Nanobody design against a core-binding (CB) domain-containing protein

Target sequence: MGIRKRKLTESMKLIVACYSRDQWQQLLATADDSKDLESTWEEWRENVDMWIATLKSAGADITEVSIDVDDFIEYCRIHNLPNNAETRSEYVTRIIRESA

Starting nanobody (VHH): EVQLVESGGGLVQAGGSLGLSCSASGLLSRSDSMGWYRQAPGKQREFVARITRDGRTNYADTVKGRFTISRDNAKNTVYLQMNSLKPEDTAVYYCSSLLNRAFRYWGQGTLVTVSS

Residues are numbered sequentially along each chain, not by an antibody scheme. The target site has a hydrophobic patch (L14, V16, V48, W51, I52, L55), an acidic stretch around D36, and a helix bearing E86, S89, E90 and T93. The starting binder meets all three with CDR3, while its S33, Y37 and R50 also contact the helix's glutamates. All structures here are predictions, and the outcomes come from scoring them, with nothing measured. Each round alters the incumbent, the best design so far.

1. R101F is predicted to be very harmful. In CDR3, R101 packs against target D36 and hydrogen-bonds to its backbone, whereas the variant cannot be placed confidently on the target. An uncharged aromatic ring probably suits this acidic stretch poorly.

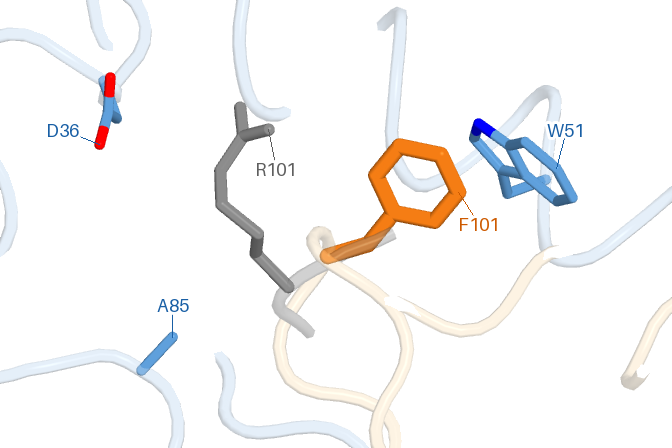
R101F overlaid on the incumbent's pose near target D36, W51 and A85, with the old side chain gray, the new one orange and target residues blue. In every panel, a dashed line is a polar contact in that particular model; the text counts only contacts that most of the models share.

2. L27V and S33G in CDR1, with R50M in CDR2, underperform badly in silico. The incumbent's L27 rests on target L55, S33 hydrogen-bonds to target E86, and R50 forms salt bridges with target E86 and E90. The variant gives up those polar groups and has no reliable pose, but no single change can be blamed.

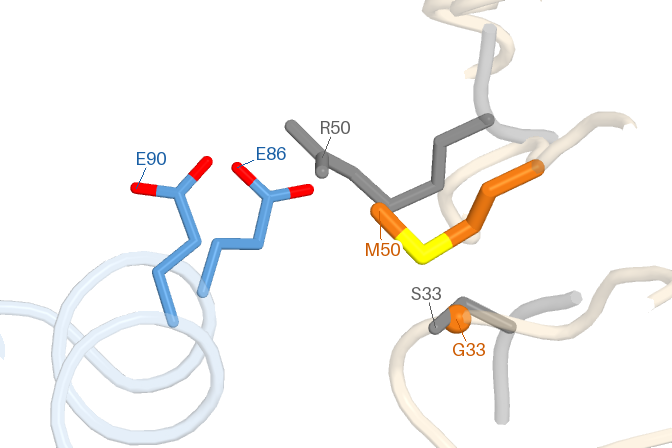
R50M and S33G beside target E86 and E90.

3. A102R, F103E and R104T in CDR3 bring a large predicted loss. A102 only grazes the target, but F103 nestles among target V16, V48, W51, I52 and L55, and R104 engages target E86 and S89. No convincing complex emerges. Putting a carboxylate in the hydrophobic patch is one plausible cause, and losing the arginine is another.

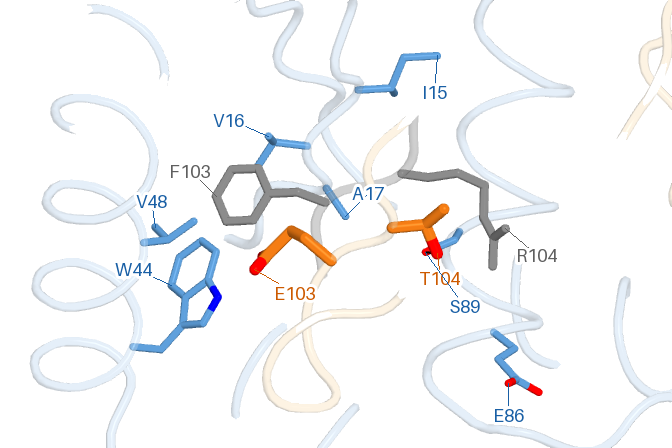
F103E and R104T among target I15, V16, A17, W44, V48, E86 and S89.

4. L98T, N100R and Y105D, also in CDR3, are expected to hurt severely. The original residues lie against target A85 and E86 (L98), W51 (N100), and M12 and L14 (Y105). The variant's placement is uncertain, perhaps because the changes together bring polar or charged groups to largely nonpolar contacts.

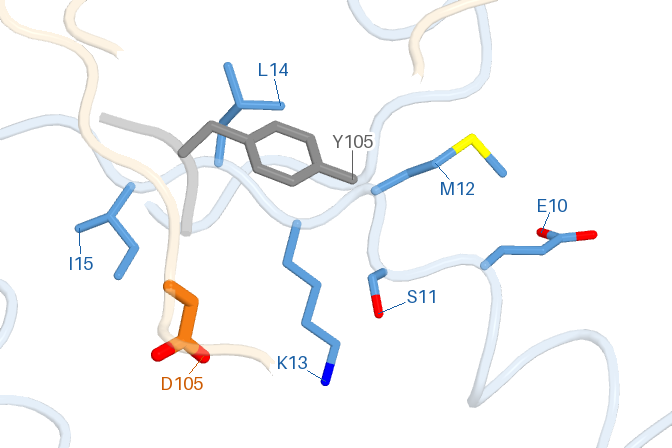
Y105D overlaid on the incumbent's pose, alongside target E10 through I15.

5. R104H is inferior by the score. Histidine keeps the hydrogen bond and packing with target S89, but loses the salt bridge to target E86 and the backbone pairing with target I15. Binder W106 also stops packing on target T93. A shorter, mostly neutral side chain seems a poor partner for the glutamate.

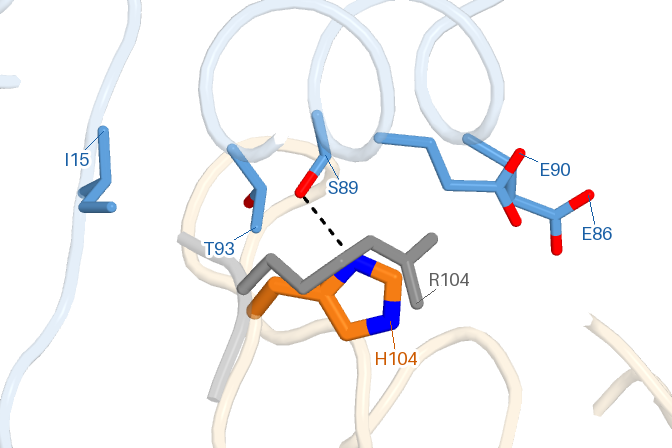
R104H with target I15, E86, S89, E90 and T93.

6. Y105F is predicted to be helpful and becomes the incumbent. Tyrosine packs on target M12 and L14 and hydrogen-bonds to the M12 backbone. With phenylalanine the pose shifts, and the ring lies on target L14 and L55. Binder R30 gains contact with target W51, while the R104 pairing with target I15 and the W106 packing on target T93 disappear. Removing the hydroxyl may let the ring settle better into the hydrophobic patch.

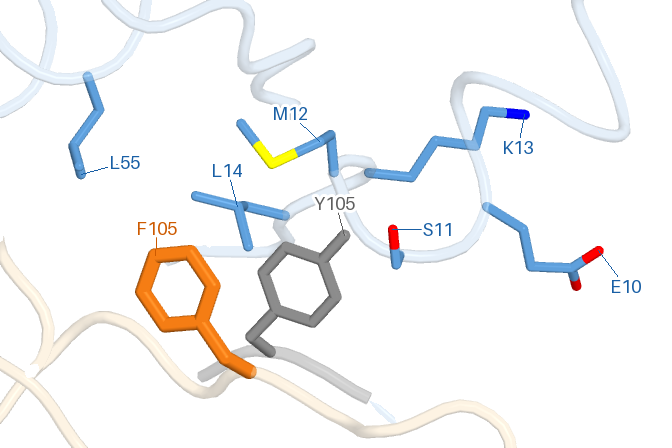
Y105F near target E10 through L14, and L55.

7. R50T is predicted to be harmless but no improvement, so R50 stays. Threonine hardly reaches target E86 and gives up the salt bridges to it and to target E90. Binder Y37 gains a hydrogen bond to target E86, which may compensate, although binder R30 and L98 lose some packing.

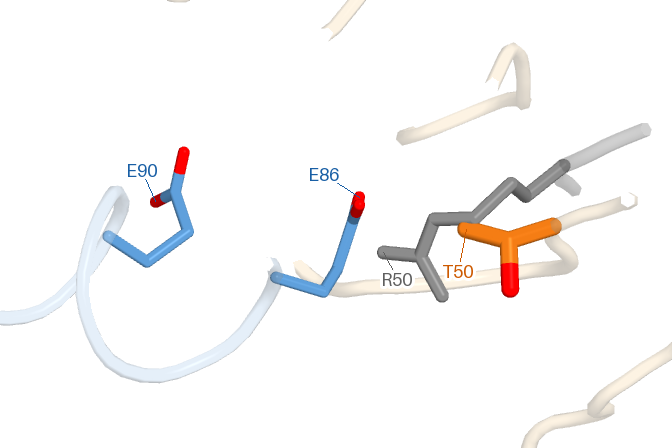
R50T opposite target E86 and E90.

8. A102N outperforms the incumbent in silico and is carried forward. Alanine only brushes target I15 and V16, whereas asparagine hydrogen-bonds to target W44 and packs on V48. The amide appears to fill an underused spot with a polar partner in reach. Elsewhere, R104 gains a hydrogen bond to the target E86 backbone and W106 returns to target T93, while R30 leaves target W51 and R50 loses its bridge to target E90.

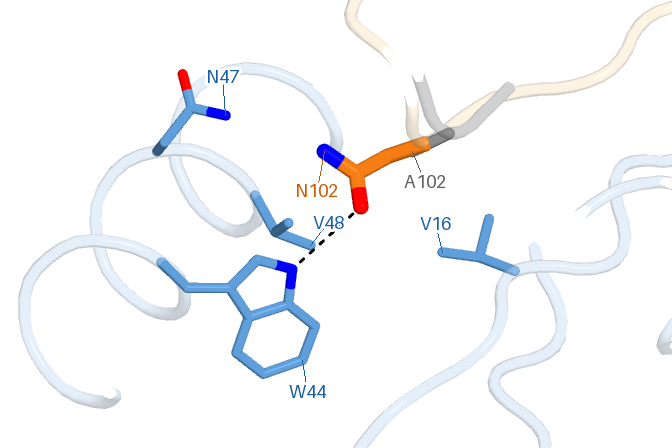
A102N with target V16, W44, N47 and V48.

9. R104K is a predicted loss. Lysine retains the salt bridge to target E86 and the packing on S89, but lacks arginine's hydrogen bonds to target S89 and the E86 backbone, and its packing on E90. The W106 packing on target T93 goes too. Charge alone seems insufficient without the broad guanidinium group and its multiple donors.

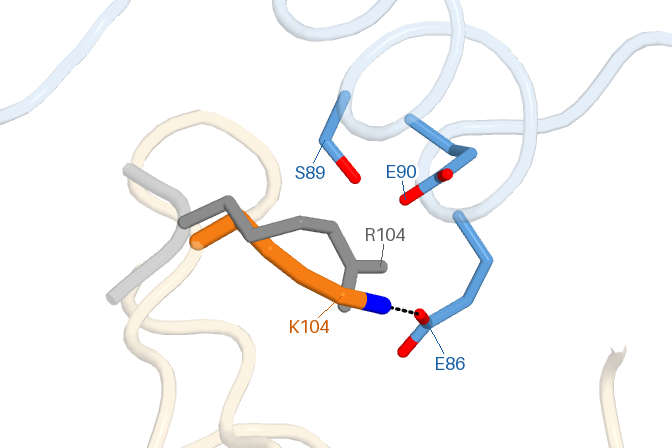
R104K against target E86, S89 and E90.

10. R104A is far inferior by the score. Alanine makes only glancing contact with target L14 and S89, and W106 again lifts off target T93. The larger drop than with lysine fits the loss of charge and reach as well as hydrogen bonding.

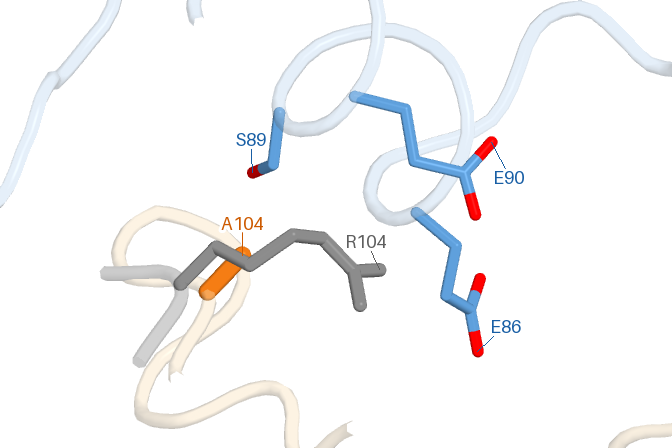
R104A facing target E86, S89 and E90.

11. L98I, R101N and F105L together are expected to hurt greatly. I98 keeps leucine's contacts, and N101 still bonds to the target D36 backbone but loses the salt bridge that R101 now makes with target E38. L105 holds target L14 but not L55. The pose moves, and although binder Y37 and L99 find new contacts, N100 and N102 lose their hydrogen bonds to target N47 and W44. The damage cannot be assigned to one change.

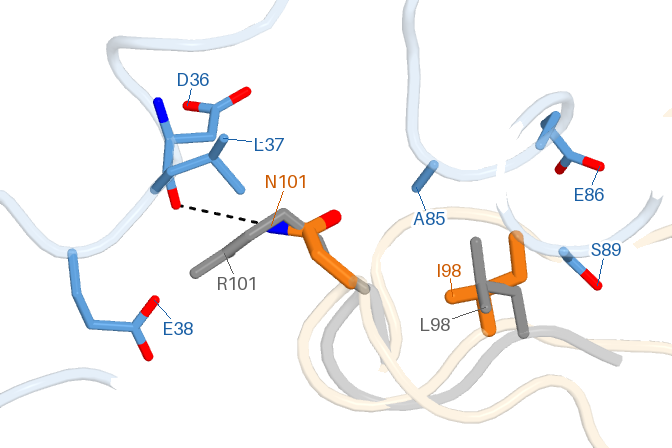
R101N and L98I with target D36, L37, E38, A85, E86 and S89.

12. R101K is neutral in silico, and the incumbent stands. Lysine packs on target D36 and A85 without arginine's hydrogen bond to the D36 backbone or salt bridge to E38, and W106 loses its packing on target T93. Set beside round 1, this suggests that a flexible, positive side chain matters more here than those particular bonds.

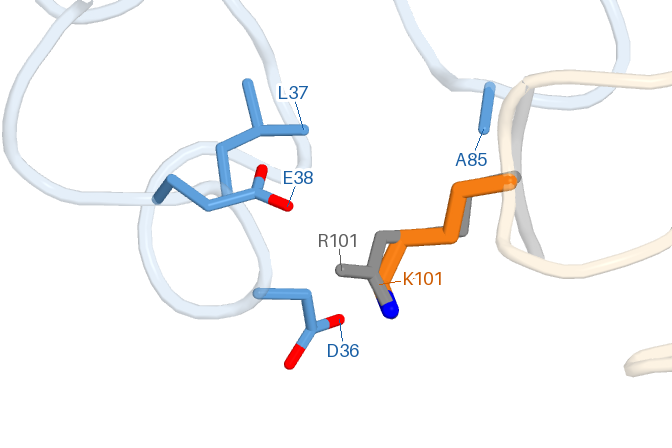
R101K near target D36, L37, E38 and A85.

13. R50K underperforms in silico. Lysine preserves the salt bridge to target E86 but no longer packs against that residue. The contacts do not explain why this costs something when threonine, on an earlier incumbent, gave up more at no apparent cost.

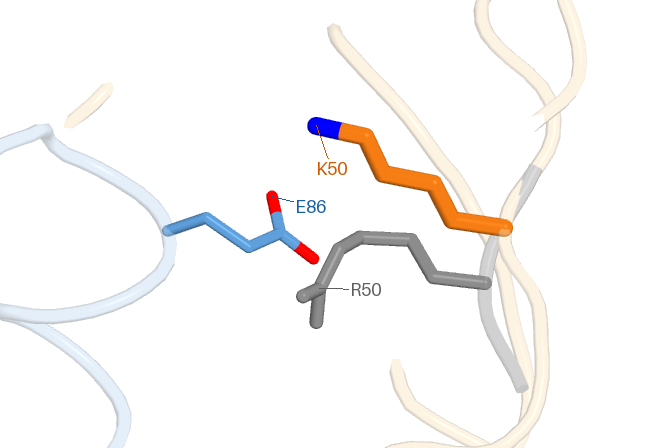
R50K beside target E86.

14. L27F, L99I and N100G are predicted to be very harmful. In the incumbent, L27 skims target T54 and L55, L99 and N100 lie on target W51, and N100 hydrogen-bonds to target N47. The variant finds no dependable binding mode. Disturbed packing around the tryptophan or a looser CDR3 could be responsible, but the changes are not separated.

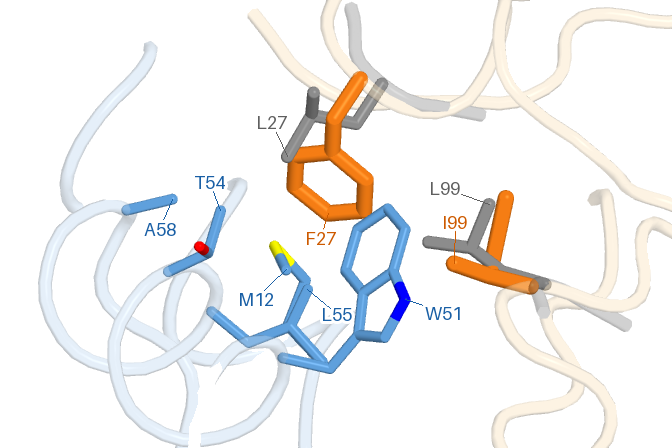
L27F and L99I with target M12, W51, T54, L55 and A58.

15. R104H, this time on the incumbent carrying F105 and N102, is a large predicted loss. Histidine again keeps target S89, but drops the bonds to target E86 and the packing on E90, and W106 parts from target T93. The steeper fall than in round 5 may reflect arginine's closer engagement with the helix in this background.

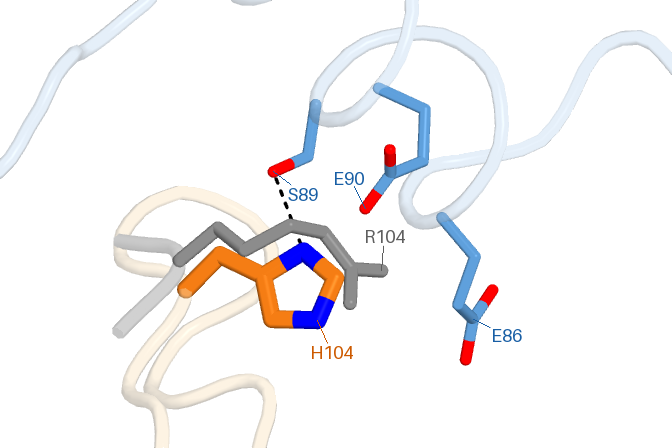
R104H alongside target E86, S89 and E90.

16. S31A and M34I in CDR1, with N58E in CDR2, are superior by the score and give a new incumbent. None of these positions contacts the target consistently, before or after, and R104 even loses its hydrogen bond to the target E86 backbone. The contacts do not account for the gain. An effect on loop conformation is possible, but no one change can take the credit.

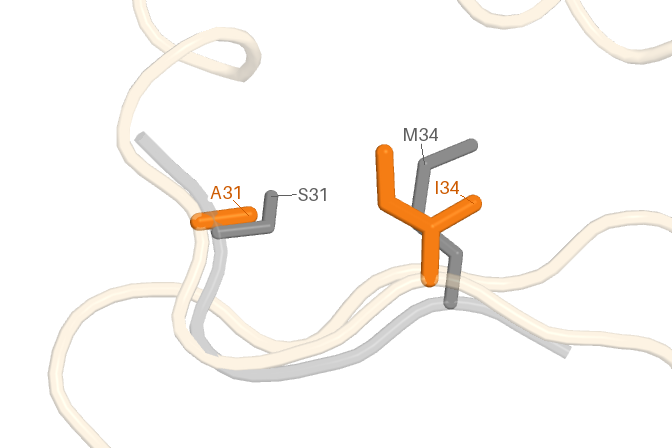
S31A and M34I, with no target residue near enough to be drawn.

17. N100M is expected to hurt badly. Methionine still packs on target W51 but gives up asparagine's hydrogen bond to target N47. Binder N102 also loses its bond to target W44, and both N102 and F103 come away from target V48. The small amide probably helps to seat this whole stretch of CDR3.

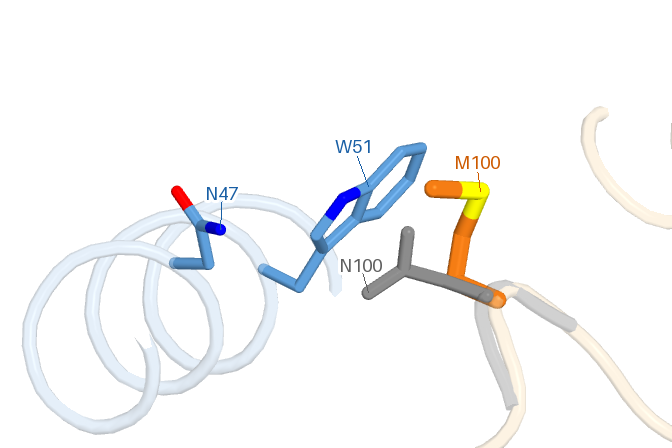
N100M with target N47 and W51.

The best design overall is the incumbent from round 16, carrying S31A, M34I, N58E, A102N and Y105F. It is far superior to the start by the score, and its interface is predicted with confidence.

Final sequence: EVQLVESGGGLVQAGGSLGLSCSASGLLSRADSIGWYRQAPGKQREFVARITRDGRTEYADTVKGRFTISRDNAKNTVYLQMNSLKPEDTAVYYCSSLLNRNFRFWGQGTLVTVSS

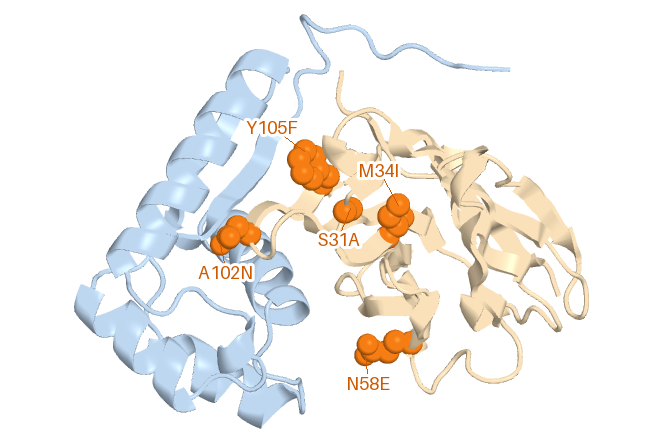
The whole final complex, with the target pale blue, the binder pale orange and side chains that differ from the start as orange spheres.

The predictions favor a binder whose CDR3 carries the interface. Against the hydrophobic patch they favor phenylalanine at 105, over target M12, L14 and L55, with F103 and L99 packed on target W51, although those two were only changed in combinations. Asparagines at 100 and 102 supply hydrogen bonds to target N47 and W44. Position 104 does best with arginine against target E86, S89 and E90, while 101 accepts arginine or lysine near target D36 and E38. Outside CDR3, position 50 tolerates threonine in the background tried but fares worse with lysine, and A31, I34 and E58 are favored as a set.

The predictions argue against an aromatic ring at 101, methionine at 100, and histidine, lysine or alanine at 104. Acidic residues at 103 or 105 also look unfavorable, though that evidence comes only from combined changes.